Editing a minibinder against a TrmB family regulator

The target is a TrmB family transcriptional regulator from Salinisphaeraceae.

Target sequence: MQKAISLPLGDLELQVMEHLWSSGQADVRSTHEALGGQHSRKLNTVQSTLDRLFRKGLLDRKKISRAFVYSAKVDRESLLLGSMQSIADTLGEIDRGALLASFLELHGEDDAELDRLQALINAHRAKNAER

Starting binder: DFFDEQEKAIDKLEKLAKKAKKGGKGSDLKDALFVIKELRFQLKLMKSIVKSSSSDDEDSKRDKKLVKAGRNSFLFFIKALEKLLEKAQ

Folding the sequences together gives this model.
Amino acid sequence: MQKAISLPLGDLELQVMEHLWSSGQADVRSTHEALGGQHSRKLNTVQSTLDRLFRKGLLDRKKISRAFVYSAKVDRESLLLGSMQSIADTLGEIDRGALLASFLELHGEDDAELDRLQALINAHRAKNAER
Amino acid sequence: DFFDEQEKAIDKLEKLAKKAKKGGKGSDLKDALFVIKELRFQLKLMKSIVKSSSSDDEDSKRDKKLVKAGRNSFLFFIKALEKLLEKAQ
């Protein structure tokens, strides 16, 4: 099972993330309800999706009473930047300075935005290095 | 608008990548299909950011800047993907 480390999220995975970003935290039942559970009565599918996202390092969880409560460890911005990083690594010849320079042209040289983007990239790299 | 245009561009490039798969050069094709998958994911994320940011507050302004930067990064990668697929021919 030789899967690429940074697989994109599937539609259900993204819907779960959207819910957690909006609600802050949720258990399996509330997540299932929020995703319109009527068309799918498969609570187990939502449970498996939450477990998969947790194993990918995208969620935290805490056991309260007899149930896990999940929250997102990453935001949409971090996922977007991580996707950019994955493409740049795959293509090989992407000059990261040129990529950042193209961002600076668009933002009109907003130093705060550049610093924030750099910090998110560094935080993502630090998390991967803990393995 | 932008998202519709880029979904069409990705579909065209995916068809080209699958045609090159018939030609038998697998490693560049595998990289191209991975990049296509990531770019489709980026479109979904940018749509999500736009949908969640419907007000004119400070968070909405930040999200608009992020999407604008994401759109330019996306177009940069589209050109790089085209170059990769030309080499796989």

Every structure and outcome here is computed, and none has been checked by experiment.

1. Problem: What does F34L+E38Q do in the binder's second helix? Solution: Predicted affinity holds steady, so the starting binder remains the working design. Leu34 keeps target Thr90 but gives up Ser86. Gln38 trades glutamate's hydrogen bond to target Ser83 for bonds to Ser86 and Thr90, apparently an even exchange.

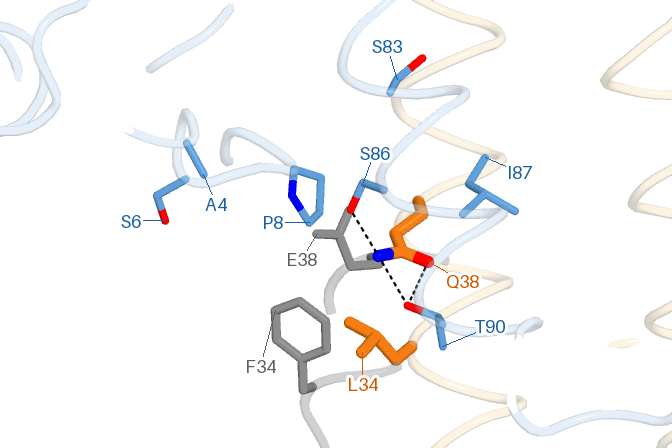
E38Q and F34L near target Ser83, Ser86 and Thr90, with old side chains gray, new ones orange and target residues blue. Throughout, dashed lines are the polar contacts of just the one model drawn; a bond that most other predictions lack is treated as absent in the text.

2. Problem: How does F34L+E38N+F41E+F76M fare? Solution: The modelled interface deteriorates sharply. Glu41 bonds to the backbone of target Leu9 but loses Leu79, and Met76 abandons target Ile94 and Leu99. Removing aromatic rings from these oily patches is a plausible cause, though no edit is isolated.

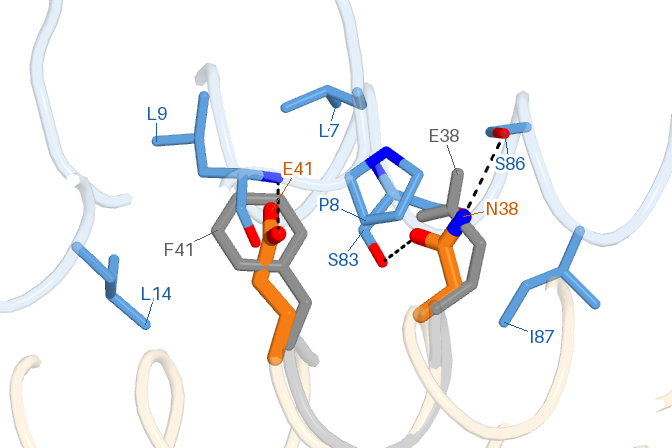
E38N and F41E beside target Pro8, Leu9 and Ser83, with the old binder laid onto the new pose.

3. Problem: What about L45Y+S52E, also in the second helix? Solution: This candidate is much less likely to bind, by the model. Tyr45 extends leucine's contacts to target Leu14, Trp21 and Arg76, but binder Ser48 and Ile49 both lose Arg76. The ring may crowd its neighbors, while Glu52 brings negative charge near target Glu18.

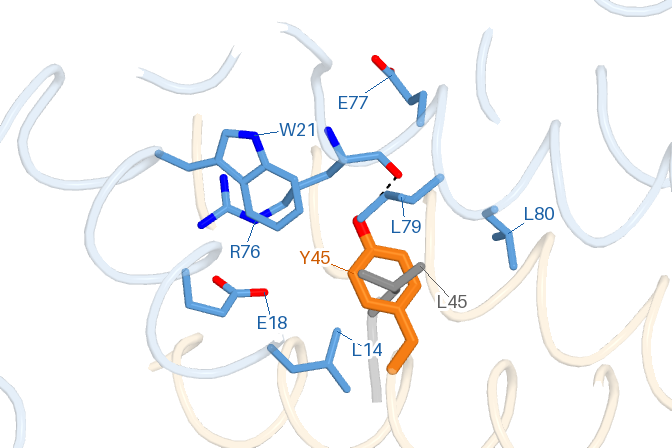
L45Y among target Leu14, Trp21, Arg76, Leu79 and Leu80.

4. Problem: What happens when S73Y+A80F adds rings to the third helix? Solution: The pair is predicted to be neutral and is set aside. Tyr73 keeps target Phe103 and swaps Met84 for Leu117, while Phe80 settles against target Leu91 and Leu99. Binder Asn72 loses target Leu106 and binder Phe77 loses Met84, perhaps cancelling the gains.

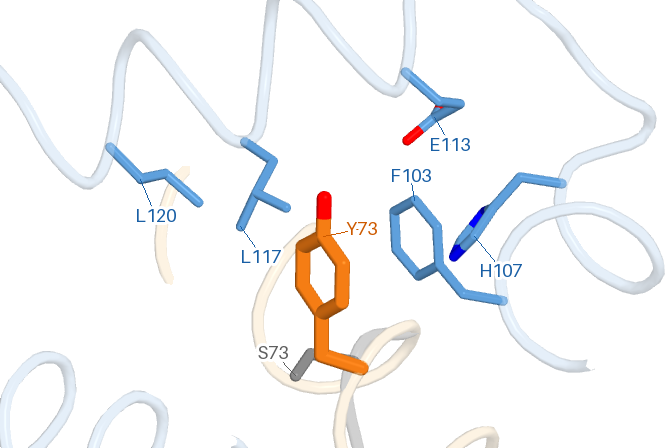
S73Y near target Phe103 and Leu117, with the old binder laid onto the new pose.

5. Problem: How does the third helix take N72L+F77I? Solution: Predicted affinity decreases. Binder Phe77 spans target Met84, Ile87 and Leu99, whereas isoleucine reaches only Ile87, probably leaving that hydrophobic surface underfilled. Leu72 also loses asparagine's contact with target Leu106.

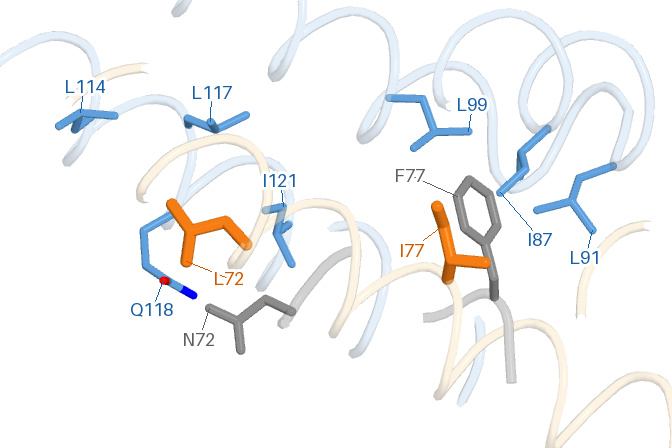
F77I and N72L with target Ile87, Leu99 and Gln118.

6. Problem: Where does F34L+Q42I+R62K+N72L lead? Solution: It is predicted to be deleterious. Ile42 gains target Met84 but cannot make glutamine's hydrogen bond to target Ser83, and binder Glu38 loses its bond there too. Leaving that hydroxyl without these partners may be costly. Leu34 and Leu72 make no lasting contact.

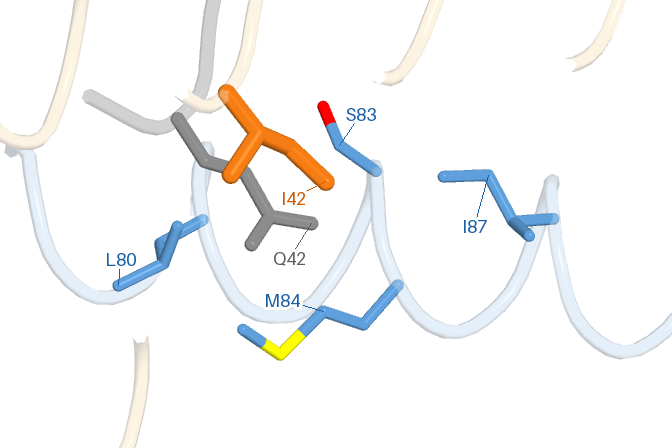
Q42I beside target Leu80, Ser83 and Met84.

7. Problem: What comes of V35Y+F41R+L45M+F77W? Solution: Predicted affinity falls steeply, and the model cannot place the binder reliably. All the replaced side chains lie against hydrophobic target residues such as Leu79 and Ile87. Extra bulk or arginine's charge could disrupt that fit, but there are no dependable new contacts to check.

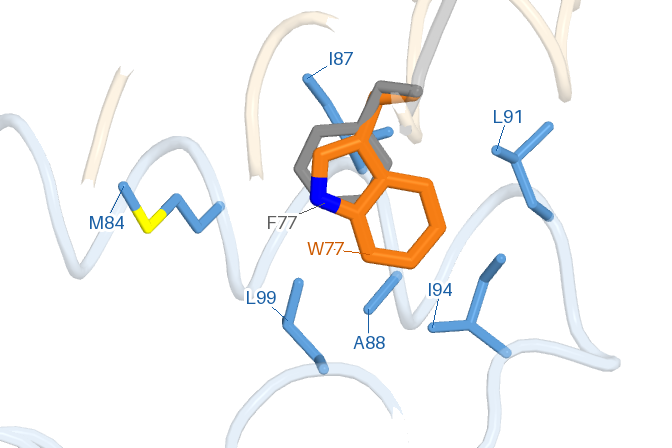
F77W near target Met84, Ile87 and Leu99, with the variant laid onto the earlier design's pose.

8. Problem: How do the glutamines of F34Q+K65Q perform? Solution: The candidate is about as likely to bind, by the model, and is not kept. The pose shifts, Gln34 only grazes target Pro8, and Gln65 drops lysine's links to target His107 and Asp110. Neither original side chain seems essential.

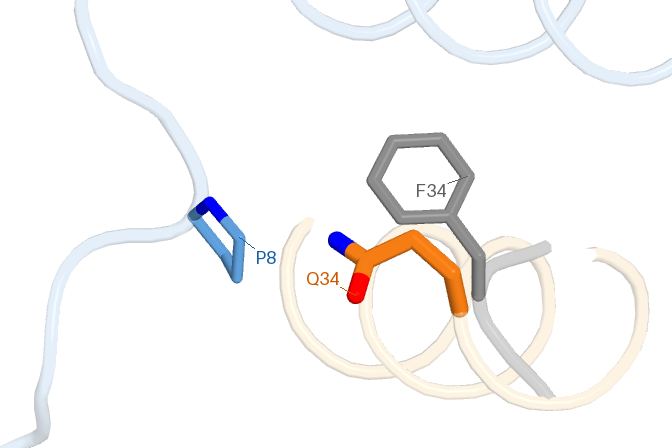
F34Q near target Pro8, with the old binder laid onto the new pose.

9. Problem: What is the effect of V35F+E38Q+I49K+K65L? Solution: The modelled interface deteriorates badly, with no trustworthy pose. Binder Val35 nestles against target Ile87, Thr90 and Leu91, where a ring may not fit. Lysine replacing Ile49 might also be repelled by target Arg76. Both explanations are conjecture.

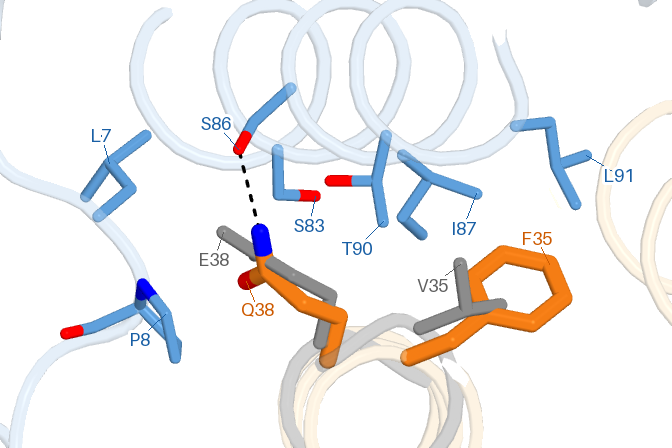
E38Q and V35F near target Ser83, Ile87, Thr90 and Leu91.

10. Problem: What follows from D63S+S73Y in the third helix? Solution: Predicted affinity increases, and this becomes the working design. Asp63 has no stable partner, but Ser63 hydrogen-bonds to target Glu77, which aspartate would tend to repel. Tyr73 keeps target Phe103 and, leaving Met84, bonds to the Leu99 backbone. S73Y also appears in neutral candidate 4, so it cannot be credited alone.

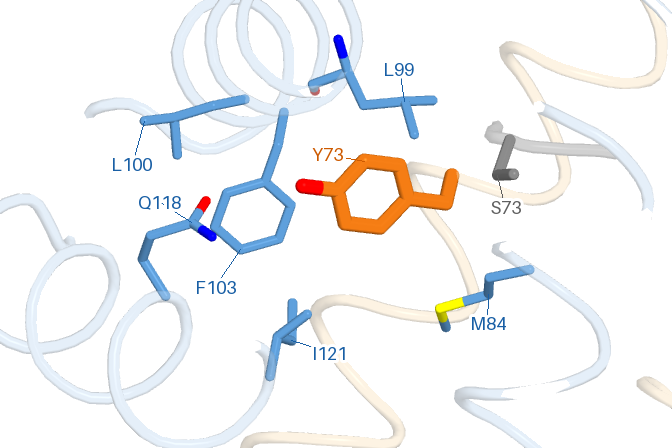
S73Y among target Met84, Leu99 and Phe103.

11. Problem: What do the charges of L45E+S48R do in the second helix? Solution: They are predicted to be strongly deleterious, and the binder's placement becomes uncertain. Leu45 covers target Leu79 and Leu80, likely poor company for a carboxylate. Ser48 hydrogen-bonds to target Glu18 and Arg76, an arrangement that a long, positive arginine could upset.

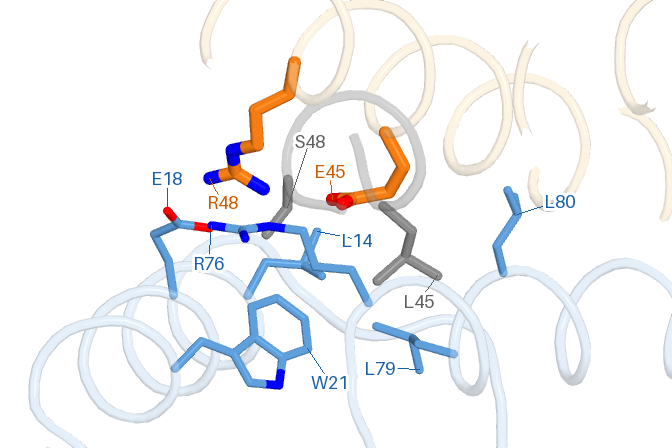
L45E and S48R near target Glu18, Arg76, Leu79 and Leu80.

12. Problem: How does F34L+N72K compare? Solution: Predicted affinity barely moves, and the working design stays. Leu34 lets go of target Thr90, while Lys72 retains target His107 but loses Phe103. These contacts appear to contribute little.

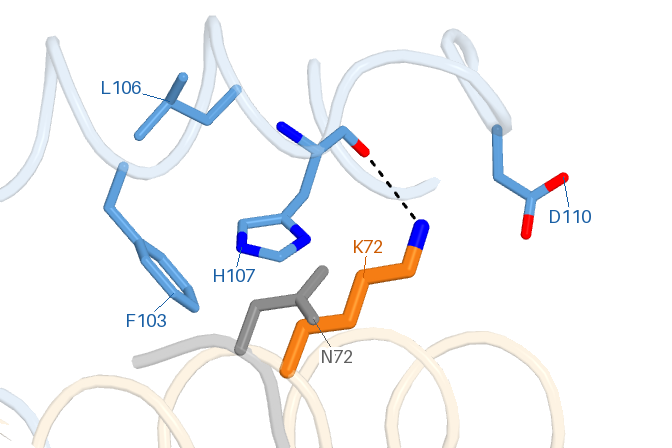
N72K near target Phe103 and His107.

13. Problem: What does V35A+L39F+F41M+K87E bring? Solution: The modelled interface is essentially unchanged, so the edits are dropped. Ala35 retains only target Leu91, Phe39 takes over leucine's contact with target Ile87, and Met41 holds target Pro8 and Leu9 without Leu79. Staying hydrophobic may be what makes these swaps tolerable. Binder position 87 makes no stable contact either way.

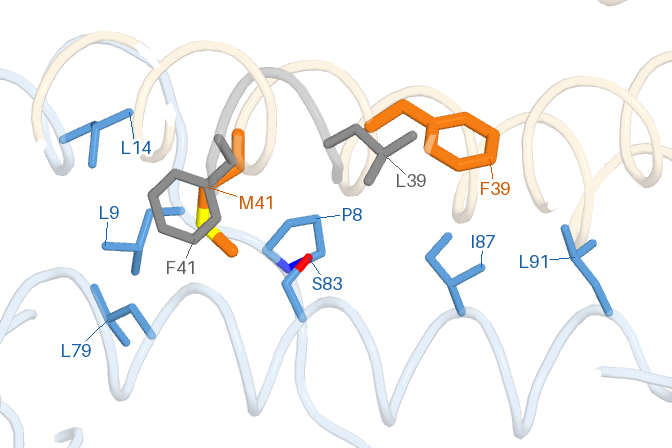
F41M and L39F with target Pro8, Leu9 and Ile87.

14. Problem: How does E38Q+Q42H+K64M+F76W turn out? Solution: The modelled interface improves, and all these edits join the working design. Gln38 moves its hydrogen bonds from target Ser83 to Ser86 and Thr90. His42 preserves the Ser83 bond and adds contact with target Met84 and Ile87. Trp76 trades target Ile94 for Phe103 and bonds to Ser102 and the Leu99 backbone, while Met64 has no lasting partner. Pairing ring contacts with hydrogen bonds may explain the gain, though no edit is tested alone.

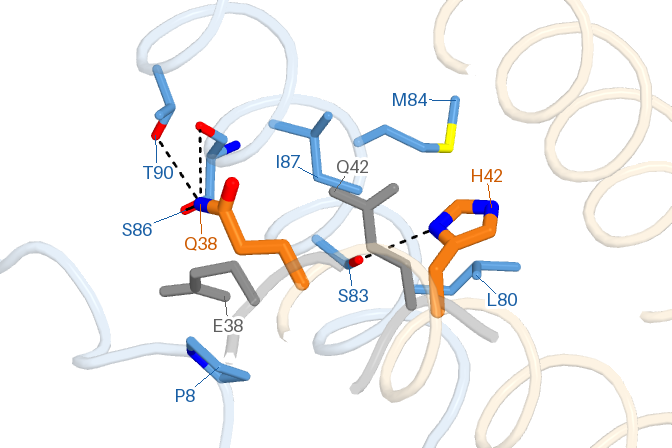
E38Q and Q42H along target Ser83, Met84, Ser86, Ile87 and Thr90.

15. Problem: What changes with F34M+N72Y? Solution: The pair is predicted to be neutral and is not adopted. Met34 touches target Pro8 just as phenylalanine does. Tyr72 reaches target His107, Glu113 and Leu117, where asparagine only brushes Glu113. The contacts do not explain why this brings no gain.

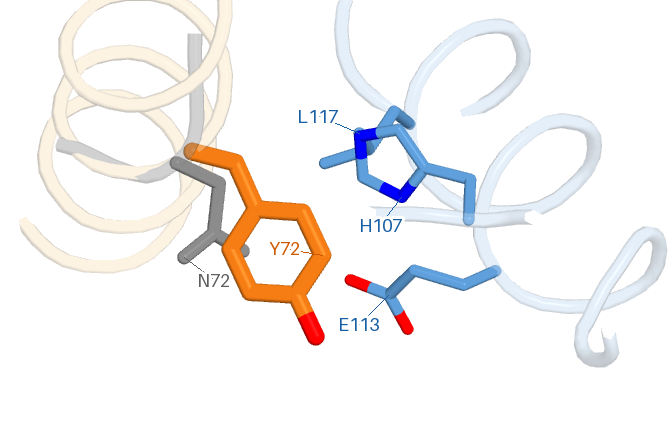
N72Y against target His107, Glu113 and Leu117.

16. Problem: What results from K37E+I49M+K79R+L84F? Solution: Predicted affinity stays level, as does the working design. Glu37 still touches target Pro8, and Met49 matches isoleucine's contacts with target Arg76, Glu77 and Leu80. Arg79 preserves the salt bridge to target Glu105, and Phe84 keeps target Ile94. The replacements seem to do much the same jobs.

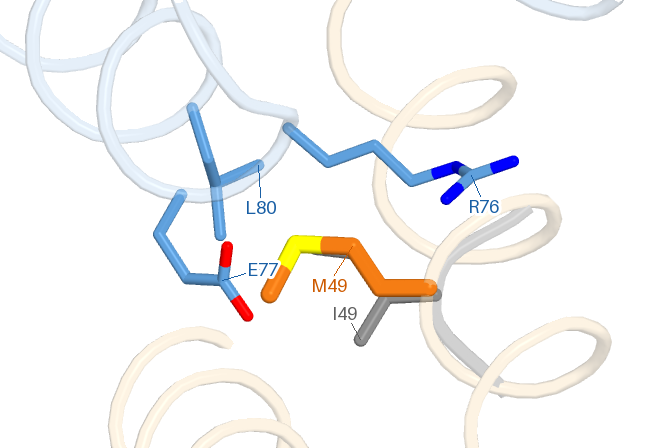
I49M beside target Arg76, Glu77 and Leu80.

The best design is candidate 14, carrying E38Q+Q42H+D63S+K64M+S73Y+F76W. By the model, it is far more likely to bind than the starting binder, and its interface is confidently predicted.

Final binder: DFFDEQEKAIDKLEKLAKKAKKGGKGSDLKDALFVIKQLRFHLKLMKSIVKSSSSDDEDSKRSMKLVKAGRNYFLWFIKALEKLLEKAQ

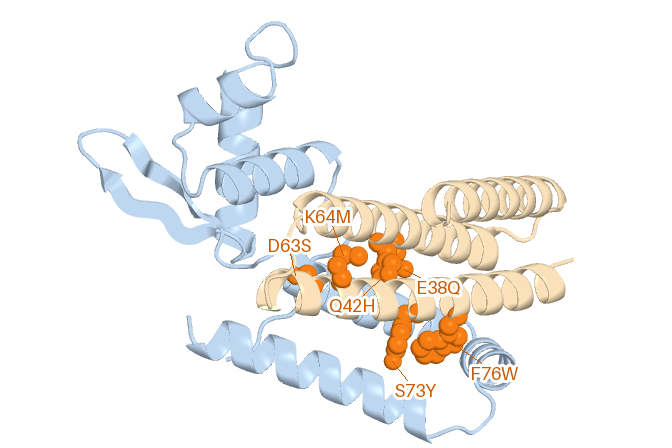
The final complex, with the target pale blue, the binder pale orange and side chains that differ from the start as orange spheres.

The predictions favor a hydrophobic core contributed by the binder's second and third helices. It includes a small side chain at 35 against target Leu91, phenylalanine or methionine at 41 against target Pro8 and Leu9, and leucine at 45 over target Leu79 and Leu80. In the third helix, Phe77 spans target Met84, Ile87 and Leu99, joined by Tyr73 near target Met84 and Trp76 against target Leu99 and Phe103.

Around that core, they favor uncharged hydrogen bonders on the binder: Gln38 for target Ser86 and Thr90, His42 for target Ser83, Ser48 for target Glu18 and Arg76, and Ser63 for target Glu77. Binder positions 34, 65 and 72 look more forgiving.

The combinations they disfavor put charge at binder positions 41, 45, 48 or 49, add rings at 35 or 45, remove the ring at 76, replace Phe77, or leave target Ser83 without its hydrogen bonds from 38 and 42. Because every candidate combines edits, each of these preferences is an inference.